# A Seminar Walk Through One Antibody and Its Target

The target is a response regulator transcription factor from Actinomycetes, and the binder is an antibody Fv.

Target sequence: IAEFARRRPAPDPAQATGLLTPRERDIVRLLAEGMSNSEIAAALHVEQSTVKSHLGRAMTKLGTRDRVQTVVWAYRTGVAGGA

Starting binder, heavy and light chains: VH: QVQLVQSGAEVKKPGASVKVSCKASGYTFTDGWISWVRQAPGQGIEWMGWIRPKYNNWNYAQKVQGRVTMTTDRSTSTAYMDLRSLRSDDTAVYYCARGTESYDGGNYTLEEMDVWGQGTTVTVSS VL: DVVMTQSPLSLPVTLGQPASISCRSSQSVLNDFGINYLNWFQQRPGQSPRRLIYKASNRASGVPDRFSGSGSGTDFTLKISRVEAEDVGFYYCMQDKYPPFTFGGGTKVEIK

In silico complex, binder last:
Amino acid sequence: IAEFARRRPAPDPAQATGLLTPRERDIVRLLAEGMSNSEIAAALHVEQSTVKSHLGRAMTKLGTRDRVQTVVWAYRTGVAGGA
Amino acid sequence: QVQLVQSGAEVKKPGASVKVSCKASGYTFTDGWISWVRQAPGQGIEWMGWIRPKYNNWNYAQKVQGRVTMTTDRSTSTAYMDLRSLRSDDTAVYYCARGTESYDGGNYTLEEMDVWGQGTTVTVSS
Amino acid sequence: DVVMTQSPLSLPVTLGQPASISCRSSQSVLNDFGINYLNWFQQRPGQSPRRLIYKASNRASGVPDRFSGSGSGTDFTLKISRVEAEDVGFYYCMQDKYPPFTFGGGTKVEIK
């Protein structure tokens, strides 16, 4: 996924960062690194239910229907893969 | 009662543009989004894209990307679809339809096209 | 693009009898939370489409009990338990998991 995303023109980073709150962006970035909800919760020192809530809100903002679609979005927009 | 009322029929020549309006009522306009689809005579239904007033973001079908612009006016609860560089194969009935989301109250869910406008016939002929 | 294939294309039915319409997707529309992003719409002659079923099996508000949806992943079915005269028209499945959202080719239901 990361390799395919990097072969495309870079999206507008301002639109990408303007949709998600900082916490939502953190969660989406960690998801794109392959982390589970429990791993993300541990990394951010929050409950799993909080991760699920933030991820759900991020997905509704993005119009994505599953985790893979959300990961693809993150790489295409530069939310992930910048490291 | 949720309602989507669209602008009237249009007859256009190839190369022109058309802008179809979709006025929403009976719900808080920013609580949902507007999807646009079209149906050519005797044909199936084709998705064109959606626009969200709350976040001012959109997603267009690749087939019409570059020729379509979707906008909203929150003060009048109206969505617009502008299709440029019209061709004869753009002749169709254009529909707007509402999408809805649930959040903060429990389960995450996205629902497409729960309420439809009455349709706007656009005819493109020389 | 996810291809949605409906069968049959034409479905003549006798009033009061059951009817069944199949929809198959070229990719699974079941997401990783267990949700099937599959919808059924009815389009009566001269009218705009009306949503009947969403998320594969949920009946939309105001839709009679005689309509039901089932299936998961790639194979879905719309059933009308007892066809009434008002059920004449076109029926479309639609997936809303992967943009572009795609519709089946439609099934024409008519009374024989």
């Amino acid at each position: 996924i990361a390799e395919f995303a990097r072969r495309r023109p870079a999206p507008d980073p301002a639109q990408a960062t303007g949709l998600l709150t900082p916490r939502e962006r953190d969660i989406v970035r960690l998801l794109a690194e392959g982390m589970s909800n429990s791993e993300i919760a541990a990394a951010l020192h929050v409950e799993q239910s909080t991760v699920k809530s933030h991820l759900g809100r991020a997905m509704t903002k993005l119009g994505t229907r599953d985790r893979v679609q959300t990961v693809v979005w993150a790489y295409r927009t530069g939310v992930a893969g910048g490291a | 009662q949720v309602q989507l009322v669209q602008s009237g029929a249009e007859v256009k020549k190839p190369g022109a543009s058309v802008k179809v309006s979709c006025k929403a009522s009976g719900y808080t306009f920013t609580d949902g989004w507007i999807s646009w689809v079209r149906q050519a005579p005797g044909q199936g239904i084709e998705w064109m894209g959606w626009i969200r007033p709350k976040y001012n973001n959109w997603n267009y079908a690749q087939k019409v990307q570059g020729r379509v612009t979707m906008t909203t006016d929150r003060s009048t609860s109206t969505a617009y679809m502008d299709l440029r560089s019209l061709r004869s194969d753009d002749t169709a009935v254009y529909y707007c339809a509402r999408g809805t989301e649930s959040y903060d109250g429990g389960n995450y869910t996205l629902e497409e096209m729960d309420v439809w406008g009455q349709g706007t016939t656009v005819t493109v002929s020389s | 693009d996810v291809v949605m294939t409906q069968s049959p294309l034409s479905l003549p039915v006798t009033l009061g009898q059951p009817a069944s319409i199949s929809c198959r997707s070229s990719q699974s529309v079941l997401n990783d939370f267990g949700i099937n992003y599959l919808n059924w719409f009815q389009q009566r002659p001269g009218q705009s489409p009306r949503r009947l079923i969403y998320k594969a099996s949920n009946r939309a508000s105001g839709v009679p009990d005689r309509f039901s949806g089932s299936g998961s992943g790639t194979d879905f079915t719309l059933k009308i338990s007892r066809v009434e005269a008002e059920d004449v028209g076109f029926y479309y499945c639609m997936q809303d998991k992967y943009p572009p959202f795609t519709f089946g080719g439609g099934t024409k239901v008519e009374i024989k």

Residues are numbered sequentially along each chain. All the structures and binding changes I describe are computed, not measured in the lab.

## Trial 1: light-chain K97->E

Binding verdict, light-chain K97->E in the binder: much worse, by prediction. In the baseline, K97 sits in CDR-L3, forms a salt bridge with target D66, rests against R65 and D66, and makes a backbone H-bond to Q69. Glutamate reverses the charge, so it would probably repel D66 where lysine attracts it. The model finds no trustworthy pose for the variant. The baseline stays.

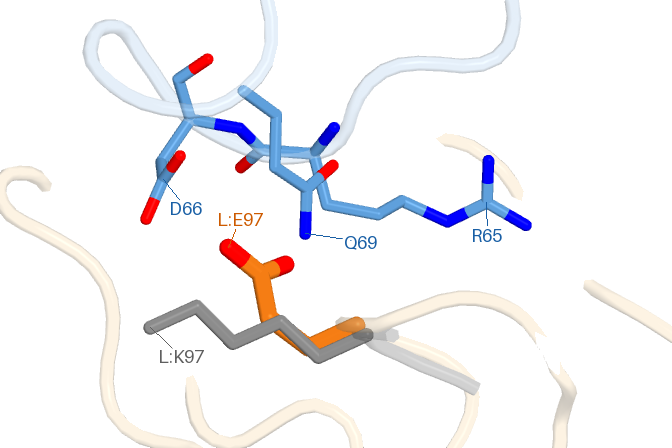
Light-chain K97->E laid onto the earlier design's pose, with the old side chain gray, the new one orange, and target residues R65, D66 and Q69 blue. Here and below, any dashes link polar atoms that lie close in one sampled model; the text follows the consensus of the predictions, so the two can differ.

## Trial 2: light-chain P99->S

Scoring light-chain P99->S suggests poorer predicted binding to the target. P99 is also in CDR-L3, but it has no steady contact with the target, so the contacts don't explain the drop. One possibility is that the loop misses proline's rigidity. The variant's pose is uncertain too, and the baseline is unchanged.

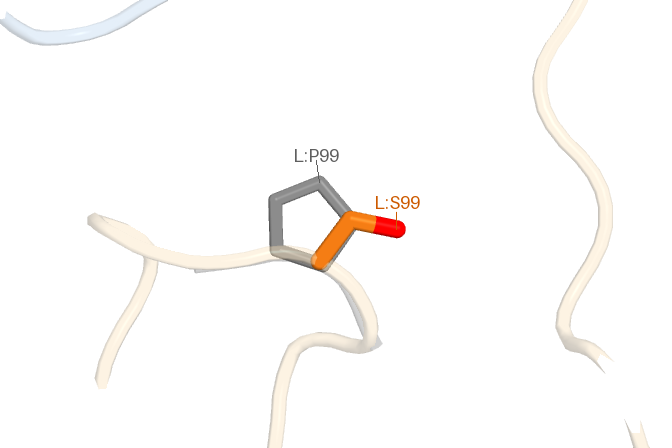
Light-chain P99->S laid onto the earlier design's pose, with no target residue close enough to be drawn.

## Trial 3: light-chain D96->R

Light-chain D96->R gives a large predicted regression from the baseline. D96, in CDR-L3, makes a backbone H-bond to target R65. A backbone bond doesn't strictly need aspartate's side chain, but arginine puts a positive charge beside another positive charge, and that likely hurts. No reliable pose emerges, so we keep the baseline.

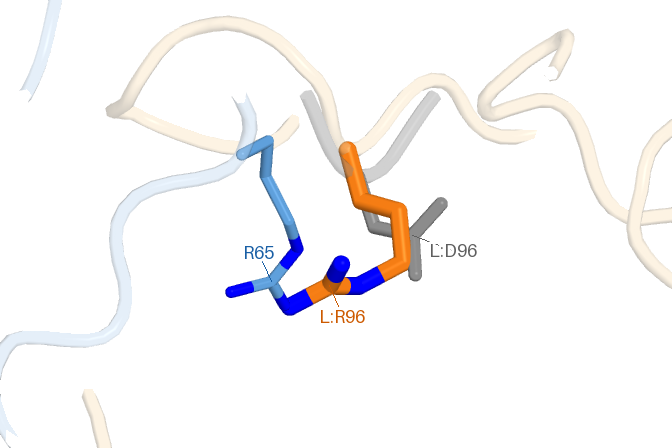
Light-chain D96->R laid onto the earlier design's pose, near target residue R65.

## Trial 4: heavy-chain N107->L

In simulations of the complex, the heavy-chain N107->L variant is predicted to bind about as favorably as the baseline. N107 is in CDR-H3 and has no steady target contact. Leucine only grazes target K52, while light-chain K97 loses its packing against R65. A faint touch gained and a contact lost elsewhere may roughly cancel. The mutation is not carried forward.

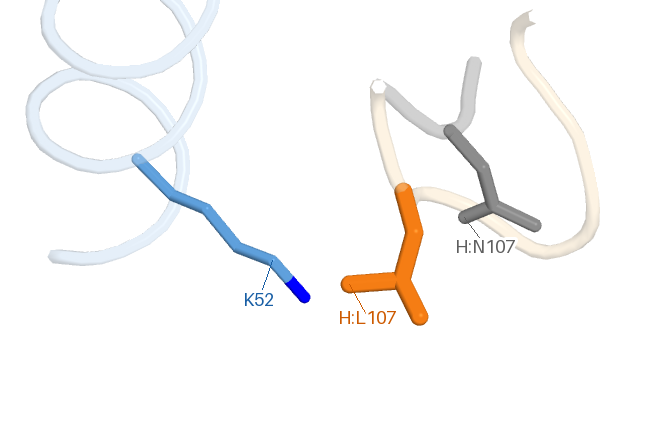
Heavy-chain N107->L beside target residue K52.

## Trial 5: heavy-chain R52->T

For this binder, heavy-chain R52->T is predicted to hinder binding severely. R52 sits in CDR-H2, and its side chain H-bonds to the backbone of target T60. Threonine is polar but much shorter and uncharged, so it probably can't replace that reach. The model offers no dependable pose, and the baseline holds.

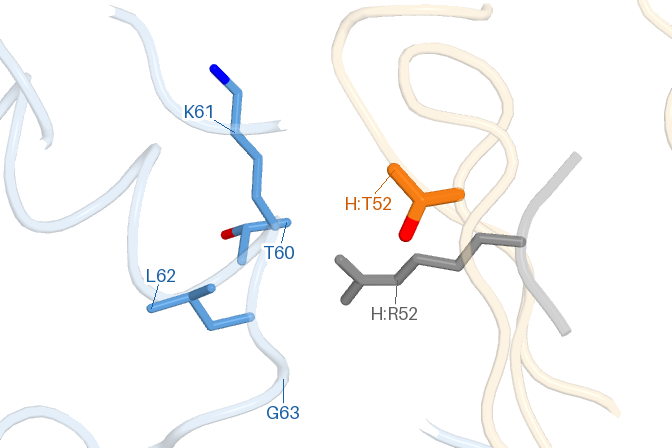
Heavy-chain R52->T, with target residues T60, K61, L62 and G63.

## Trial 6: light-chain D32->Y

In the presence of light-chain D32->Y, predicted binding to the target appears greatly diminished. D32, in CDR-L1, lies against target D66 and R67, and its side chain H-bonds to the backbone of R67. Tyrosine is bulkier and has no negative charge to offer R67, a likely reason for the loss. Its own contacts can't be read with confidence. The baseline stays.

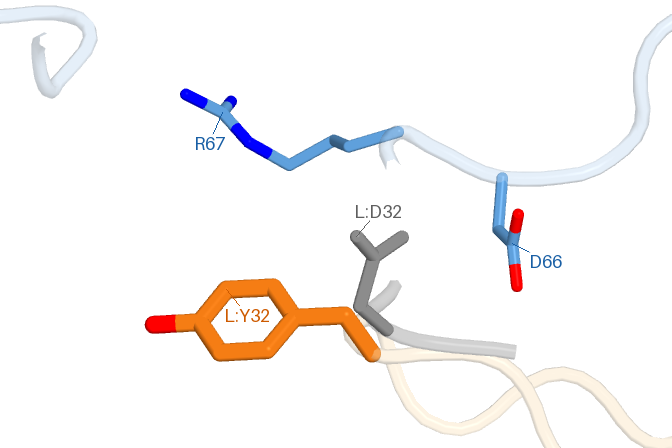
Light-chain D32->Y laid onto the earlier design's pose, near target residues D66 and R67.

## Trial 7: heavy-chain W33->E, light-chain D32->W and F101->W

Binding verdict for the three mutations together: much worse, by prediction. Heavy-chain W33, in CDR-H1, and light-chain F101, in CDR-L3, each make only slight contact with target R65. Light-chain D32 is the stronger anchor, bonding to the R67 backbone. Tryptophan, like tyrosine before it, gives up aspartate's charge for aromatic bulk. That may contribute, but the trial can't divide the blame, and the pose is unreliable. None of the three is kept.

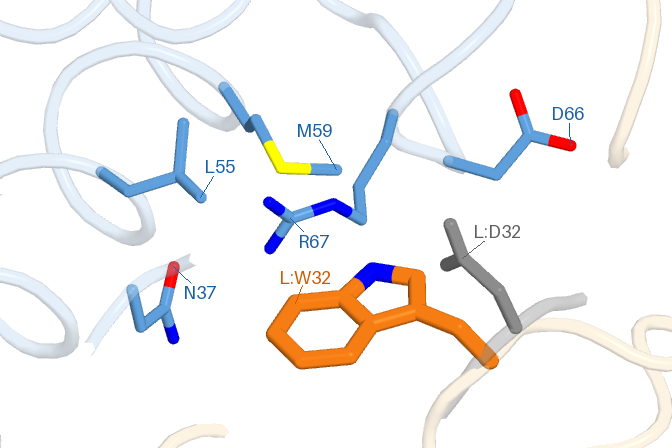
Light-chain D32->W laid onto the earlier design's pose, with target residues N37, L55, M59, D66 and R67.

## Trial 8: heavy-chain N107->L, Y108->P and E112->F

Scoring these three CDR-H3 mutations together suggests better predicted binding to the target. L107 now sits against target K52. Y108 leaned on G56 and T60; P108 leans on G56 and R57. E112 gives up its salt bridge with R65, and F112 lies against that residue instead. Nearby, L110 swaps its packing on R65 for a backbone H-bond to it.

More nonpolar contact may outweigh the lost salt bridge. N107->L alone was neutral, so it doesn't account for the gain by itself, but we can't say how the three share it. All three go into the new baseline.

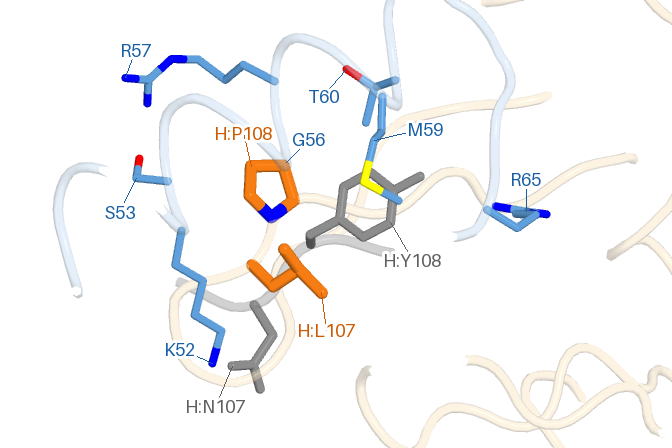
Heavy-chain Y108->P and N107->L, with target residues K52, S53, G56, R57, M59, T60 and R65.

## Trial 9: light-chain F101->Y

Light-chain F101->Y is a predicted improvement on the baseline. F101, in CDR-L3, has no steady target contact here, and Y101 just brushes G63. Tyrosine stays aromatic and adds a polar hydroxyl, but so light a touch hardly explains the gain. The mutation joins the baseline.

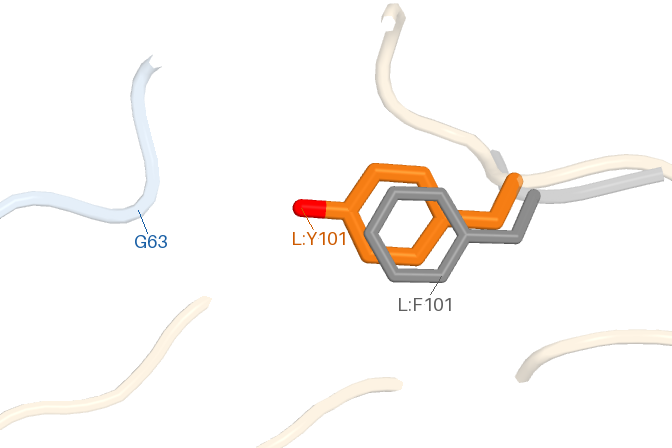
Light-chain F101->Y near target residue G63.

## Trial 10: heavy-chain L110->I

In simulations of the complex, the heavy-chain L110->I variant is predicted to bind more favorably than the baseline. In CDR-H3, position 110 keeps its backbone H-bond to target R65, and isoleucine also rests against T60. The two side chains are equally greasy and differ in shape, so a better fit against T60 is a reasonable inference. I110 is carried forward.

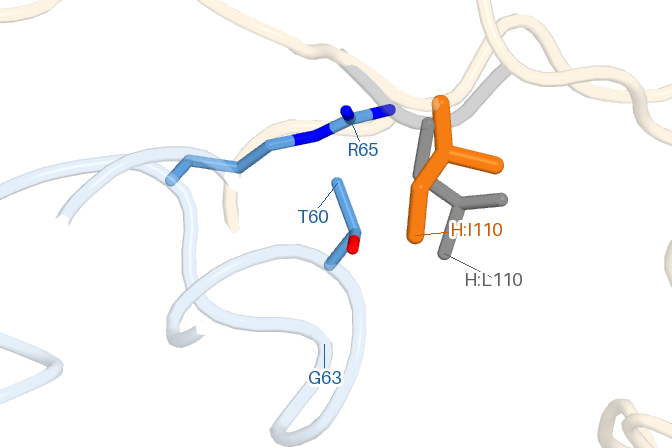
Heavy-chain L110->I, with target residues T60, G63 and R65.

## Trial 11: heavy-chain P53->I and W58->Y, light-chain Y37->F

For this binder, the three mutations together are predicted to hinder binding. Heavy-chain P53, in CDR-H2, has no steady target contact before or after. W58, in the same loop, packs against target Q15 and makes a backbone H-bond to it; Y58 still packs there and still H-bonds. In CDR-L1, F37 stays against R65, as Y37 did. With the listed contacts nearly preserved, they don't explain the drop. The baseline stays as it was.

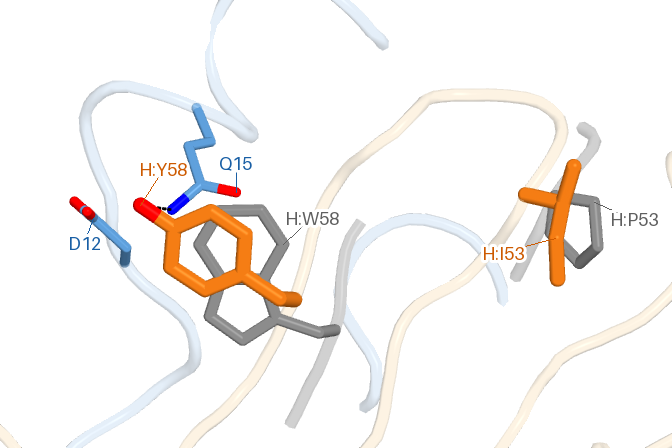
Heavy-chain W58->Y and P53->I, with target residues D12 and Q15.

## Trial 12: light-chain Y37->F

In the presence of light-chain Y37->F alone, predicted binding to the target appears essentially unaffected. Both side chains pack against target R65, so the aromatic ring seems to matter more than the hydroxyl. This also shifts suspicion for the previous trial toward P53->I, W58->Y or the combination. The baseline keeps Y37.

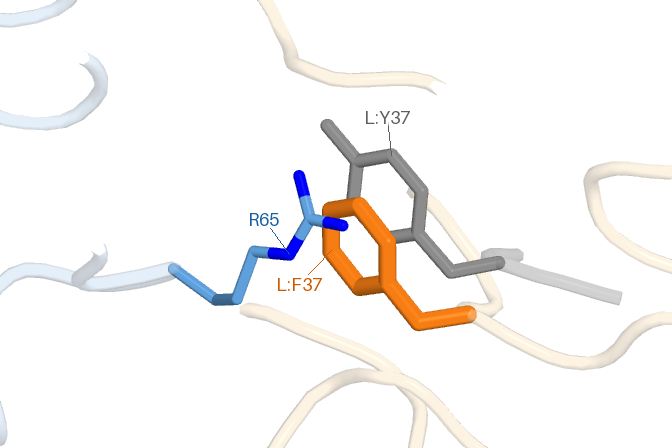
Light-chain Y37->F beside target residue R65.

## Trial 13: heavy-chain L107->Y and F112->I, light-chain Y101->D

Binding verdict for this trio: much worse, by prediction. Y107 still sits against target K52, and I112 grazes R65 just as F112 did, but D101 loses the light touch on G63. Elsewhere, R52 and E101 gain H-bonds to T60, while G105 and I110 lose their backbone H-bonds to K52 and R65, and light-chain D32 no longer packs on D66. The lost contacts may outweigh the new ones, though no single mutation can be blamed. None is kept.

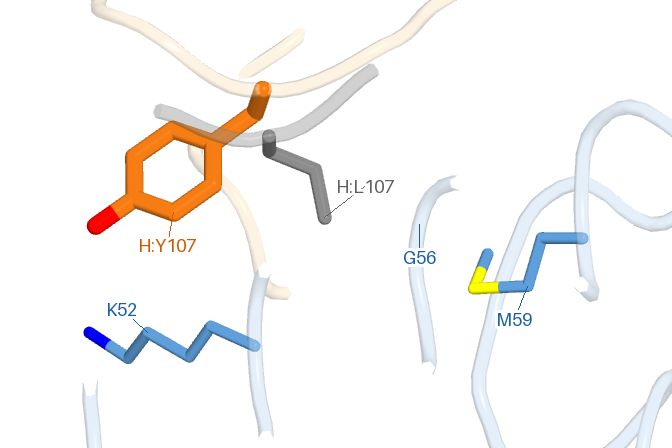
Heavy-chain L107->Y, with target residues K52, G56 and M59.

## Trial 14: heavy-chain P108->L and I110->D, light-chain D96->Q

Scoring the three together suggests much poorer predicted binding to the target. P108 rests on target G56 and R57, and I110 on T60. D96 now has a salt bridge with R65 as well as its backbone H-bond. Glutamine is uncharged and can't keep that salt bridge, while aspartate at 110 replaces a greasy side chain with a charged one. Either could contribute, but the effects aren't separated and no credible pose appears. The baseline remains.

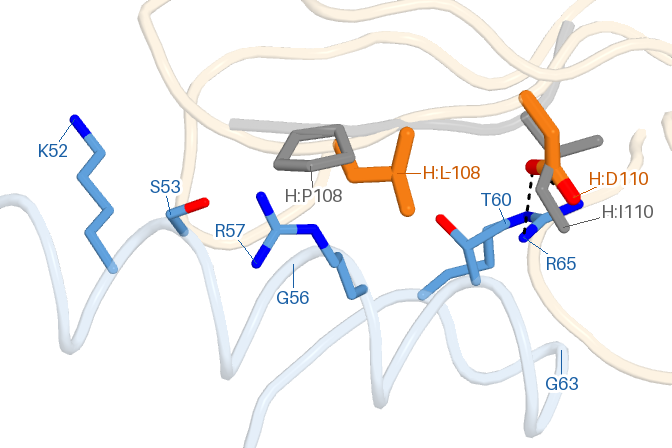
Heavy-chain P108->L and I110->D, with target residues K52, S53, G56, R57, T60, G63 and R65.

## Trial 15: heavy-chain R52->I

Heavy-chain R52->I is a predicted regression from the baseline. In this baseline, R52 only skims target T60 and K61, and isoleucine does the same. N56 even gains a backbone H-bond to Q15, and F112 packs on R65. The contacts don't explain the loss, though isoleucine, like threonine earlier, lacks arginine's length and charge. R52 stays.

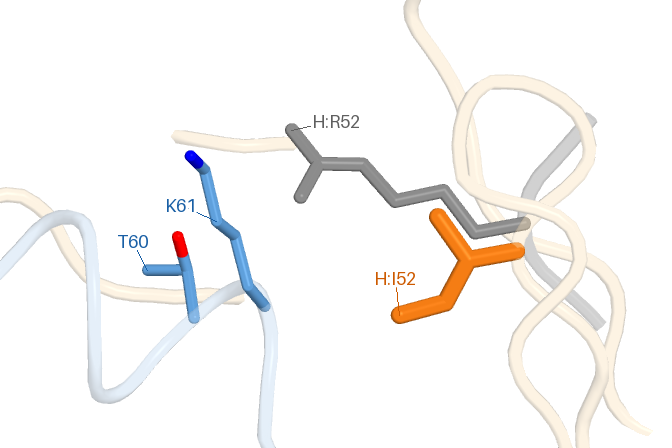
Heavy-chain R52->I, with target residues T60 and K61.

## Trial 16: heavy-chain G105->D

In simulations of the complex, the heavy-chain G105->D variant is predicted to bind about as favorably as the baseline. G105, in CDR-H3, makes a backbone H-bond to target K52. Aspartate keeps it and adds a salt bridge with the same lysine. The charges match, yet the extra contact brings no clear predicted gain, perhaps because K52 is already well engaged. The baseline keeps glycine.

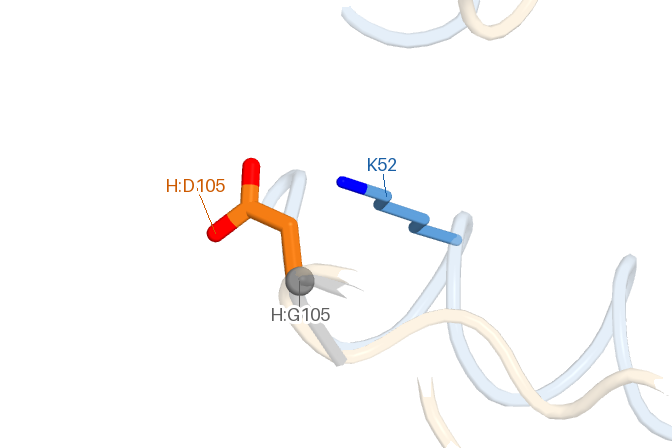
Heavy-chain G105->D beside target residue K52.

## Trial 17: heavy-chain L107->T, light-chain Y98->R and Y101->Q

For this binder, these three mutations together are predicted to hinder binding badly. T107 merely skims target K52 and G56, where L107 packs firmly on K52, and G105 loses its backbone H-bond to K52. Light-chain R98 grazes Q69 as Y98 did, while Q101 loses the touch on G63. Threonine's smaller side chain probably covers K52 less well, but the trial doesn't isolate it. The baseline is unchanged.

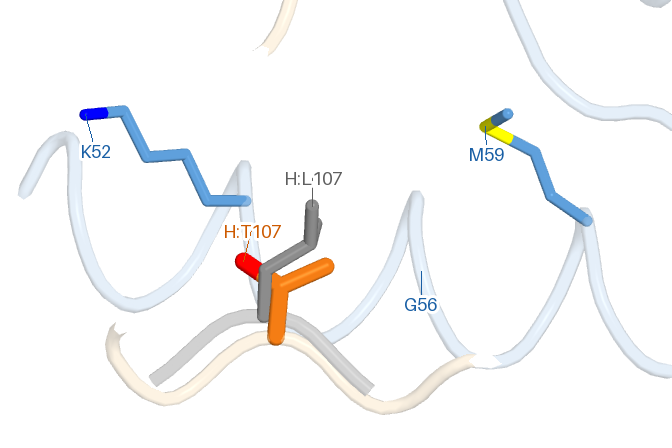
Heavy-chain L107->T, with target residues K52, G56 and M59.

## Trial 18: light-chain N31->W

In the presence of light-chain N31->W, predicted binding to the target appears greatly diminished. N31, in CDR-L1, uses its side chain to H-bond to the backbone of target R65. Tryptophan is far larger and less polar, so it likely fits poorly and gives up that bond. The pose can't be trusted, and N31 stays.

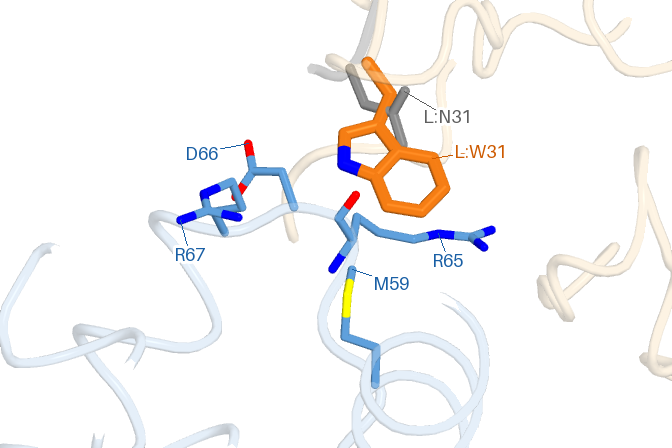
Light-chain N31->W, with target residues M59, R65, D66 and R67.

## The final design

The overall best is the baseline set by heavy-chain L110->I. It also carries heavy-chain N107->L, Y108->P and E112->F, and light-chain F101->Y. It is predicted to bind far better than the starting design.

Final binder, heavy and light chains: VH: QVQLVQSGAEVKKPGASVKVSCKASGYTFTDGWISWVRQAPGQGIEWMGWIRPKYNNWNYAQKVQGRVTMTTDRSTSTAYMDLRSLRSDDTAVYYCARGTESYDGGLPTIEFMDVWGQGTTVTVSS VL: DVVMTQSPLSLPVTLGQPASISCRSSQSVLNDFGINYLNWFQQRPGQSPRRLIYKASNRASGVPDRFSGSGSGTDFTLKISRVEAEDVGFYYCMQDKYPPYTFGGGTKVEIK

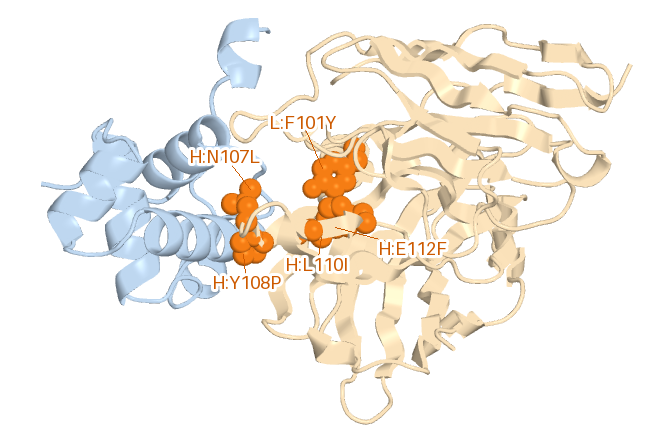
The whole final complex, with the target pale blue, the binder pale orange, and the side chains that differ from the start as orange spheres.

## What this target wants from a binder

The predictions favor a light chain that matches the target's polar and charged features. Position 97 wants a positive side chain for D66, and position 96 an acidic one beside R65. Position 32 wants a compact acid that can reach the R67 backbone, not an aromatic, and position 31 a small polar side chain for the R65 backbone. Position 37 seems to need only an aromatic ring.

On the heavy chain, the predictions favor arginine at 52, since both shorter, uncharged replacements lose ground. In CDR-H3 they favor a greasy patch: leucine at 107 against K52, proline at 108 and phenylalanine at 112, though those three are credited only as a group. Isoleucine at 110 earns its place alone.

Light-chain tyrosine at 101 and proline at 99 are also favored, for reasons the contacts don't show. Above all, avoid reversing charge at 96 or 97, and avoid bulky aromatics at 31 or 32. And don't count on an added salt bridge to help: the one to K52 is predicted to change little.